# Design review: a minibinder for a MarR family regulator

The target was a DNA-binding MarR family transcriptional regulator.

Target sequence: MKAASRQVQFDELIHAPIRLRICASLAPLQWAEFAQLRDALEVADSVLSKHLKQLSEAGYVEVERFSKGGRSHVRVALTRNGRKAYIGHVAALRAMTDETT

Starting binder sequence: DSEDEELAKKFMRSLGSDARDAFEIFVAGAKDRDDDDDDDEKIQKDLKLFAKDYGGDPEKYRILFDYLKKQ

In silico complex, binder last:
Amino acid sequence: MKAASRQVQFDELIHAPIRLRICASLAPLQWAEFAQLRDALEVADSVLSKHLKQLSEAGYVEVERFSKGGRSHVRVALTRNGRKAYIGHVAALRAMTDETT
Amino acid sequence: DSEDEELAKKFMRSLGSDARDAFEIFVAGAKDRDDDDDDDEKIQKDLKLFAKDYGGDPEKYRILFDYLKKQ
């Protein structure tokens, strides 16, 4: 089927260093808080927000506000499509490196 | 004040959708900070990065930031 044959697919949006790191950080999680991602990636808030917007526009992440302890928080999750795109991208990278060895 | 509110709304409408969406995420993340350290220097550095990436006046981004943070 077309979907199965296209799971291995290089994704230009995800391949940017920061966006790749965002996806990699989110992949093992149901969600992460904005502050957790910012600290793990060691980037400015503006840099993280720009890349999250780009991923969100593609439908790859979801950014949600929630309240905890009377404080506002932001959480981020890969969508189903984002997870599929990330997995396909990683598979494409592995195929490329396997071809050279 | 109401003049800053109107300037903020006008500036926000003038932004392209990419800049507006990214900036709203940035403001939401800034509200997400769990400490009292709203370092004005860090915020100003971030606002300059926005202006570099999306165009526009860093001072107008500051007015918009202050308005959205109060929301």

Every structure and binding outcome described here was predicted by computation, and none was measured.

## 1. G29A

The first variant replaced Gly29, in helix 2 of the binder, with alanine. The glycine had only grazed the target's Phe34 and Val74. Predicted binding was improved, and the variant became the current lead. Ala29 rested against Phe34, so the added methyl group probably filled a small gap beside the ring. Alanine also favors a helix more than glycine does, which may have contributed.

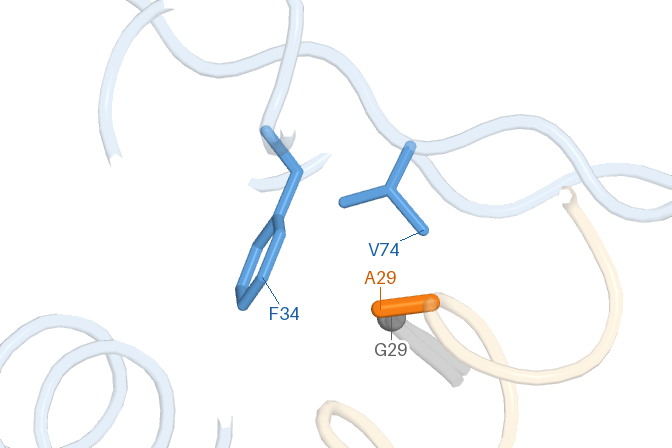
G29A, with the old residue in gray, the new side chain in orange and the target's Phe34 and Val74 in blue. Dashes in these pictures mark polar contacts in a single prediction; the description keeps to bonds found in a majority of the models.

## 2. L49N

Leu49, in binder helix 3, made only glancing contact with the target's Ala44, Ser46 and Val47 before its replacement by asparagine. This variant scored above the current lead and took its place. Asn49 formed a hydrogen bond to Ser46, although the binder's Phe26 lost its packing against that serine. A polar amide likely suited the serine better than a loosely placed hydrocarbon had.

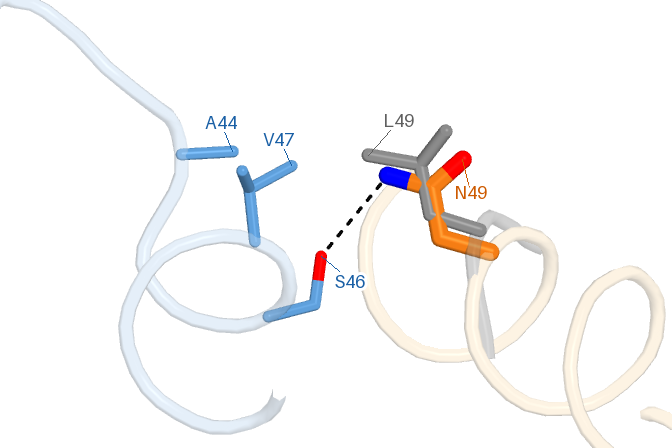
L49N beside the target's Ala44, Ser46 and Val47.

## 3. A29E

Glutamate replaced the binder's new Ala29, which lay against the target's Phe34. Predicted binding was sharply reduced, and alanine stayed. Glu29 still touched Phe34 and even formed a salt bridge with the target's Arg38. The cost of fitting a longer, charged side chain beside an aromatic ring probably outweighed that pairing. Taken with G29A, this suggested room for a small nonpolar group.

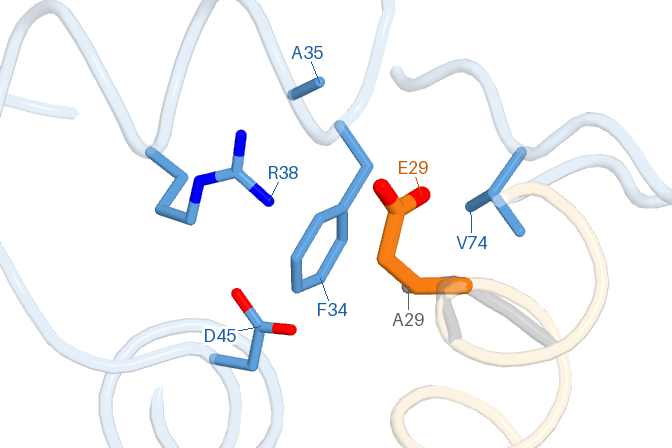
A29E among the target's Phe34, Ala35, Arg38, Asp45 and Val74.

## 4. I25W

Ile25, in binder helix 2, contacted the target's Phe34, Ser49, Lys53 and Val63. With tryptophan in its place, the variant was a poorer predicted binder than the current lead and was dropped. Trp25 kept Lys53 and Val63 and reached the target's Leu52, but lost Phe34 and Ser49. The backbone hydrogen bond to Ser49 also moved from the binder's Phe26 to its Ala22, suggesting that the bulky ring shifted how the helix sat.

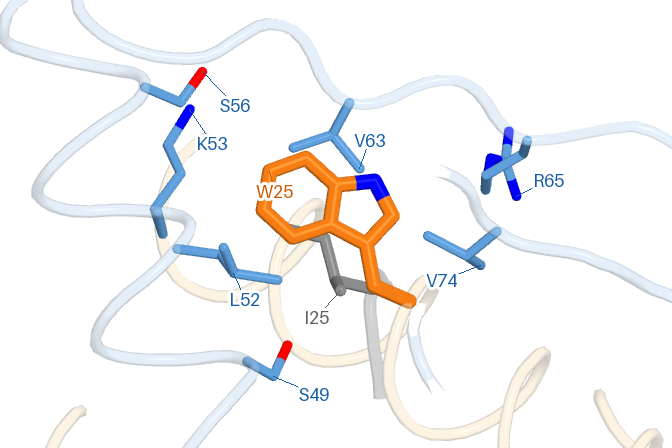
I25W with the target's Ser49, Leu52, Lys53, Val63 and nearby residues.

## 5. D21I

This variant put isoleucine in place of Asp21, a residue of binder helix 2 that lay against the target's Lys53. It scored far below the current lead and was not kept. Ile21 still touched Lys53, and the binder's Asp32 gained a backbone hydrogen bond with the target's Ser72, so lost contacts did not explain the result. Removing a negative charge near the lysine was a plausible cause.

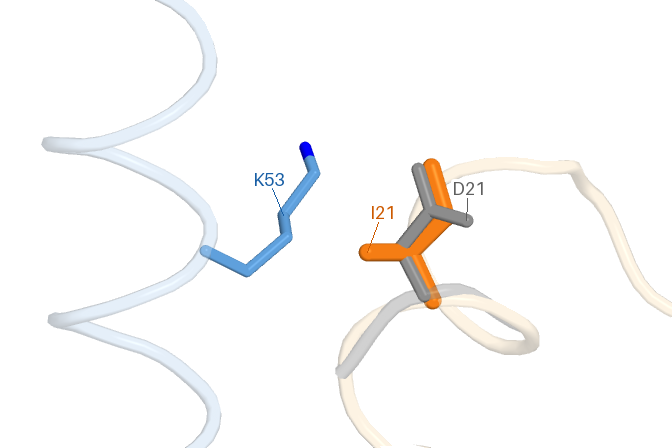
D21I next to the target's Lys53.

## 6. Y54E

Tyr54, in binder helix 3, leaned on the target's Lys50 and was exchanged for glutamate. The replacement was predicted to diminish binding greatly, so tyrosine remained. Despite its opposite charge, Glu54 hardly reached Lys50, and the binder's Asp46 and Asn49 both lost hydrogen bonds to the target's Ser46. The ring may have supported the lysine's hydrocarbon stem and helped hold helix 3 in position.

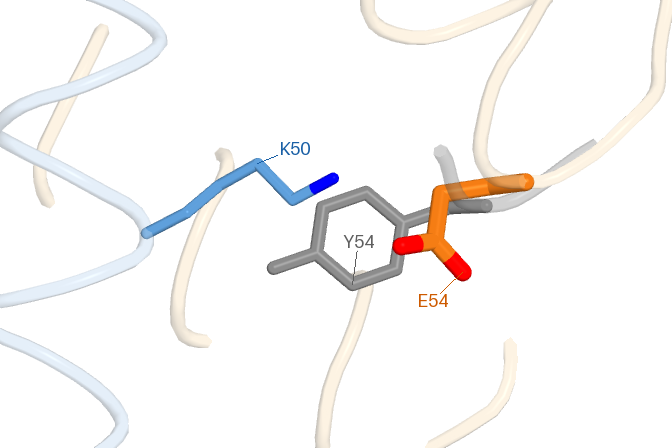
Y54E next to the target's Lys50.

## 7. A22D

Aspartate replaced Ala22, which touched the target's Lys53 from binder helix 2. Predicted binding was reduced, and the current lead stood. Asp22 contacted the target's Ser49, Lys50 and Lys53, with hydrogen bonds to Ser49 and the Lys50 backbone. However, the binder's Phe26 lost its backbone hydrogen bond to Ser49, and the binder's Asp21 and Asp32 lost packing against the target's Lys53 and His73, respectively. The new contacts apparently displaced more useful ones.

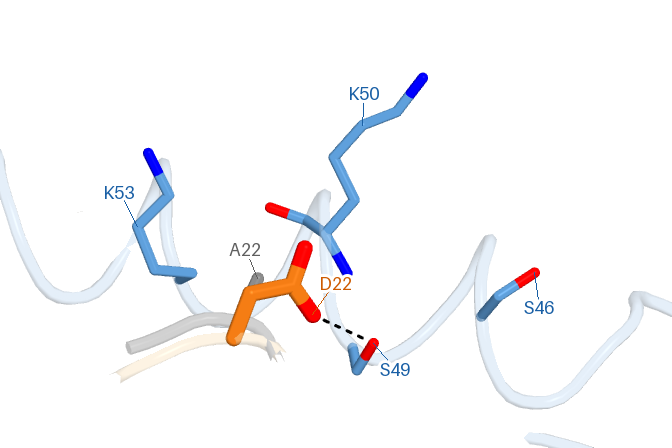
A22D among the target's Ser46, Ser49, Lys50 and Lys53.

## 8. I25L

The binder's Ile25, seated against the target's Phe34, Ser49, Lys53 and Val63, was changed to its isomer leucine. The result was a much poorer predicted binder, and isoleucine was retained. Leu25 lost Lys53, kept the other partners and added the target's Leu52 and Val74. Since tryptophan had also fared poorly, the site seemed to prefer isoleucine's particular shape, though the contacts did not explain why leucine cost more.

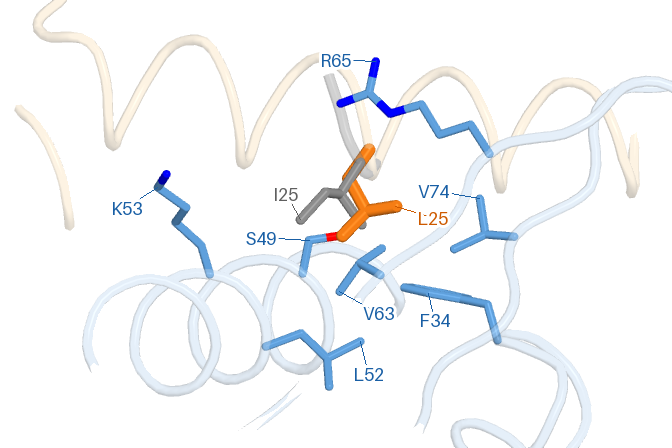
I25L with the target's Phe34, Ser49, Leu52, Lys53, Val63, Arg65 and Val74.

## 9. K42A

Lys42, in binder helix 3, carried a positive charge near the target's similarly charged Arg38. When it was replaced by alanine, predicted binding was essentially unchanged, and the variant was not carried forward. Ala42 had no consistent contact with the target. Any repulsion from the lysine had probably been weak, perhaps because its flexible side chain could turn toward solvent.

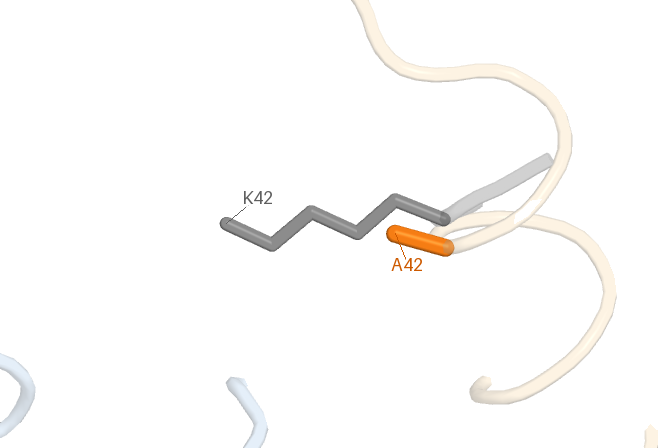
K42A, with no target residue near enough to be shown.

## 10. D21E

Glutamate lengthened the side chain at binder position 21, where aspartate touched the target's Lys53. The variant scored about level with the current lead, which kept Asp21. Glu21 maintained the contact and added a salt bridge to Lys53, to no evident benefit. Read alongside D21I, this suggested that an acidic group mattered here more than its exact reach.

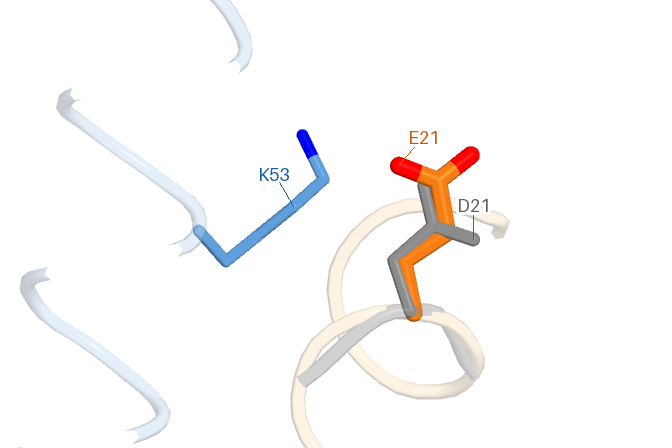
D21E next to the target's Lys53.

## 11. A28I

Ala28, in binder helix 2, sat against the target's Arg65 and was replaced by isoleucine. Predicted binding was greatly reduced, so the variant was set aside. Ile28 kept Arg65 and extended to the target's Ser72, His73 and Val74. Among other shifts, the binder's Ala22 and Ile25 came off the target's Lys53, and the backbone hydrogen bond to the target's Ser49 passed from binder Phe26 to Ala22. As with I25W, extra bulk probably unseated the helix.

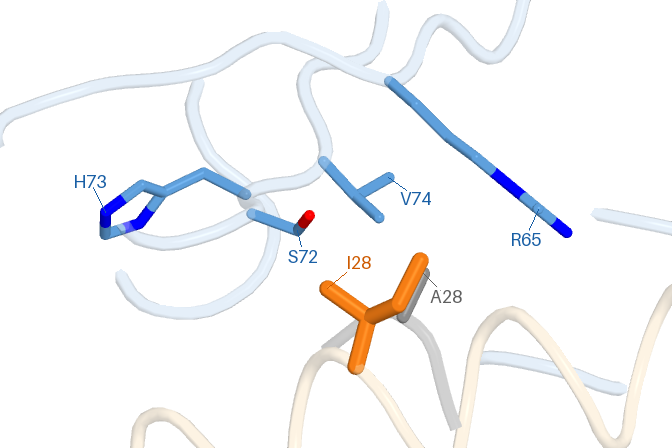
A28I beside the target's Arg65, Ser72, His73 and Val74.

## 12. F26Y

Phe26, in binder helix 2, contacted the target's Asp45 and made a backbone hydrogen bond to its Ser49. Replacement with tyrosine was predicted to boost binding, and this variant became the current lead. Tyr26 preserved both interactions and recovered the packing against the target's Ser46 that had disappeared with L49N. The hydroxyl likely made the ring a better match for this polar patch while changing its shape very little.

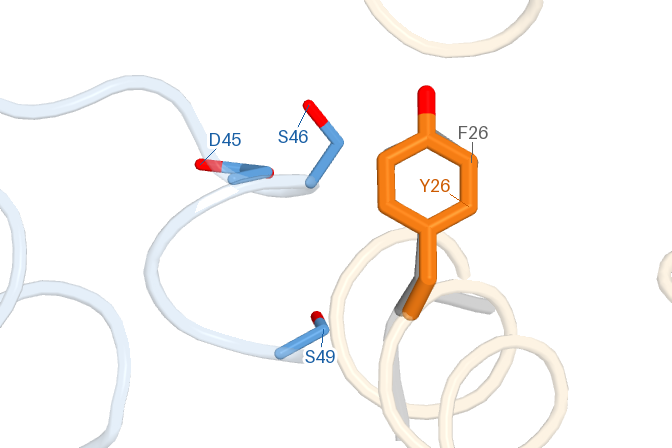
F26Y beside the target's Asp45, Ser46 and Ser49.

## 13. D32T

Threonine replaced Asp32 at the end of binder helix 2. The aspartate had touched the target's Ser72 and His73 and formed a hydrogen bond to the backbone of its Val74. The variant was a better predicted binder and was adopted as the current lead. Thr32 kept Ser72 and His73 and traded the hydrogen bond for packing against Val74. A neutral side chain bearing a methyl group may have fitted this partly nonpolar strand better than a carboxylate.

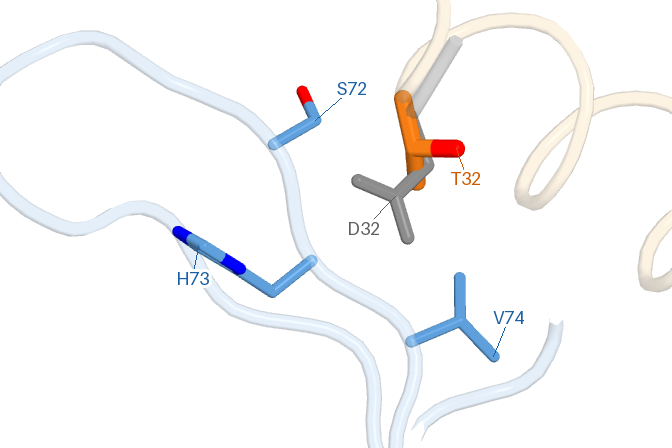
D32T against the target's Ser72, His73 and Val74.

## 14. R33Y

Arg33, in the binder loop after helix 2, formed a salt bridge with the target's Asp45 while lying near its positively charged Arg38. A variant with tyrosine here scored far below the current lead and was discarded. Tyr33 made hydrogen bonds to both target residues but could not supply the salt bridge. The attraction to Asp45 was apparently worth more than relief from the neighboring positive charge.

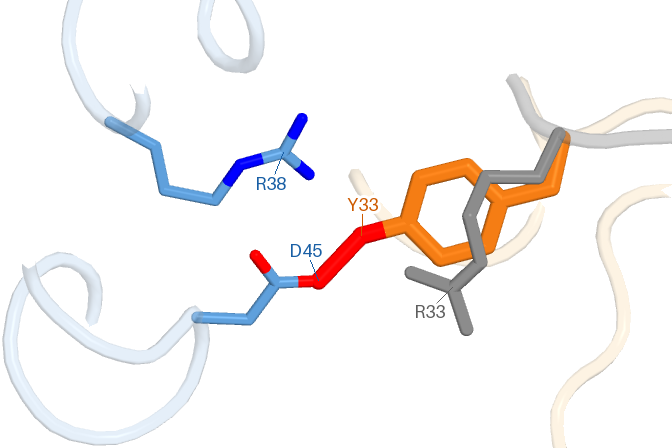
R33Y with the target's Arg38 and Asp45.

## 15. E24Y

Glu24, in binder helix 2, only brushed the target's Arg65 and was replaced by tyrosine. Predicted binding was reduced, so glutamate stayed. Tyr24 found no lasting partner on the target, and the binder's Lys31 now lay close to Arg65. The glutamate may have helped offset these positive charges despite making little direct contact.

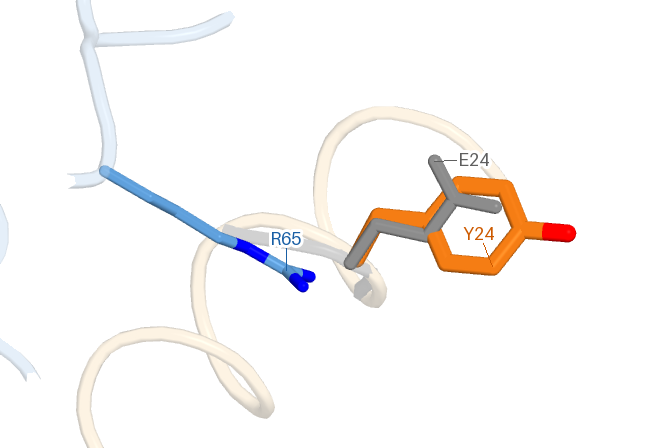
E24Y near the target's Arg65.

## 16. A30K

Lysine replaced Ala30, a residue of binder helix 2 with no regular target contact. This was predicted to diminish binding substantially, and the current lead was kept. Lys30 lay against the target's Asp45 and formed a salt bridge with it, while the binder's Arg33 lost its own bridge to that residue. The binder's Ile25 also lost a contact that it had by then made with the target's Leu52. The lysine probably competed with Arg33 and disturbed a more favorable arrangement.

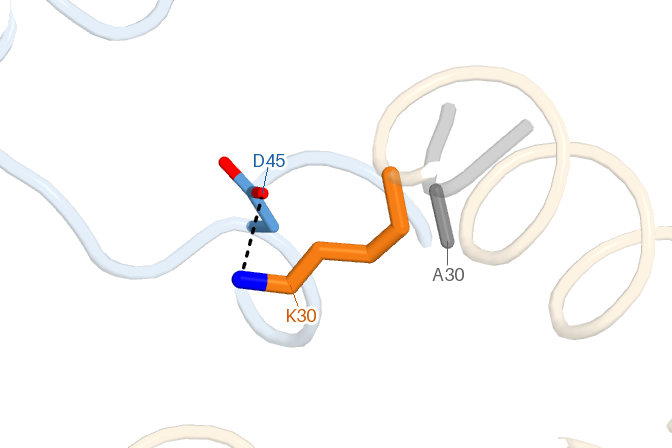
A30K next to the target's Asp45.

## The final design

The best design was the variant from trial 13, which carried G29A, L49N, F26Y and D32T. It was a far better predicted binder than the starting design, and its interface was modelled with confidence.

Final binder sequence: DSEDEELAKKFMRSLGSDARDAFEIYVAAAKTRDDDDDDDEKIQKDLKNFAKDYGGDPEKYRILFDYLKKQ

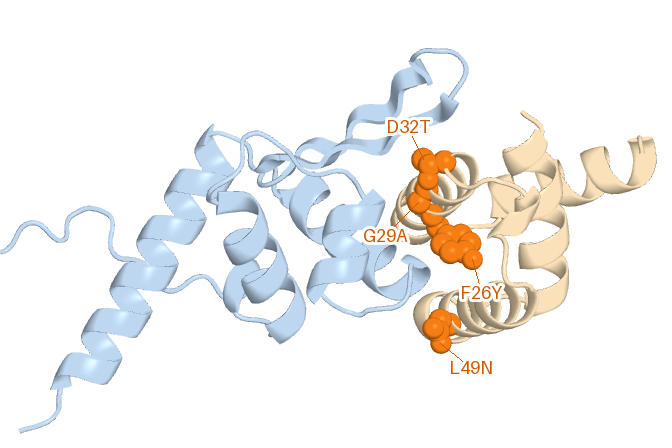
The final complex, with the target in pale blue, the binder in pale orange and the side chains that differ from the start as orange spheres.

## What this target wants from a binder

The predictions favored a closely fitted helix 2. At its center, the binder's Ile25 met the target's Phe34, Ser49, Leu52 and Lys53, and neither leucine nor tryptophan could stand in for it. Alanine was the preferred residue among those tried at binder positions 22, 28 and 29, facing the target's Lys53, Arg65 and Phe34, respectively. Tyrosine at position 26 suited the target's Asp45 and Ser46, and threonine at 32 suited the target strand from Ser72 to Val74.

Around this core, the predictions favored specific polar partners: an acid at binder position 21 for the target's Lys53, arginine at 33 for its Asp45, asparagine at 49 for its Ser46 and tyrosine at 54 for its Lys50. The binder's Glu24 also appeared worth keeping. Its Asp18, Asp34 and Asp53 formed salt bridges with the target's Lys53, Arg71 and Lys50, and its Asp46 and Phe50 contacted the target's Ser46, but these positions were never varied.

The predictions argued against adding bulk or charge at the alanines of helix 2, removing the acid at 21 or the ring at 54, and disrupting the salt bridge from binder Arg33. New contacts alone were a poor guide, since several variants gained a salt bridge or hydrogen bond while predicted binding fell. The favored replacements were modest in size and left most neighboring interactions in place.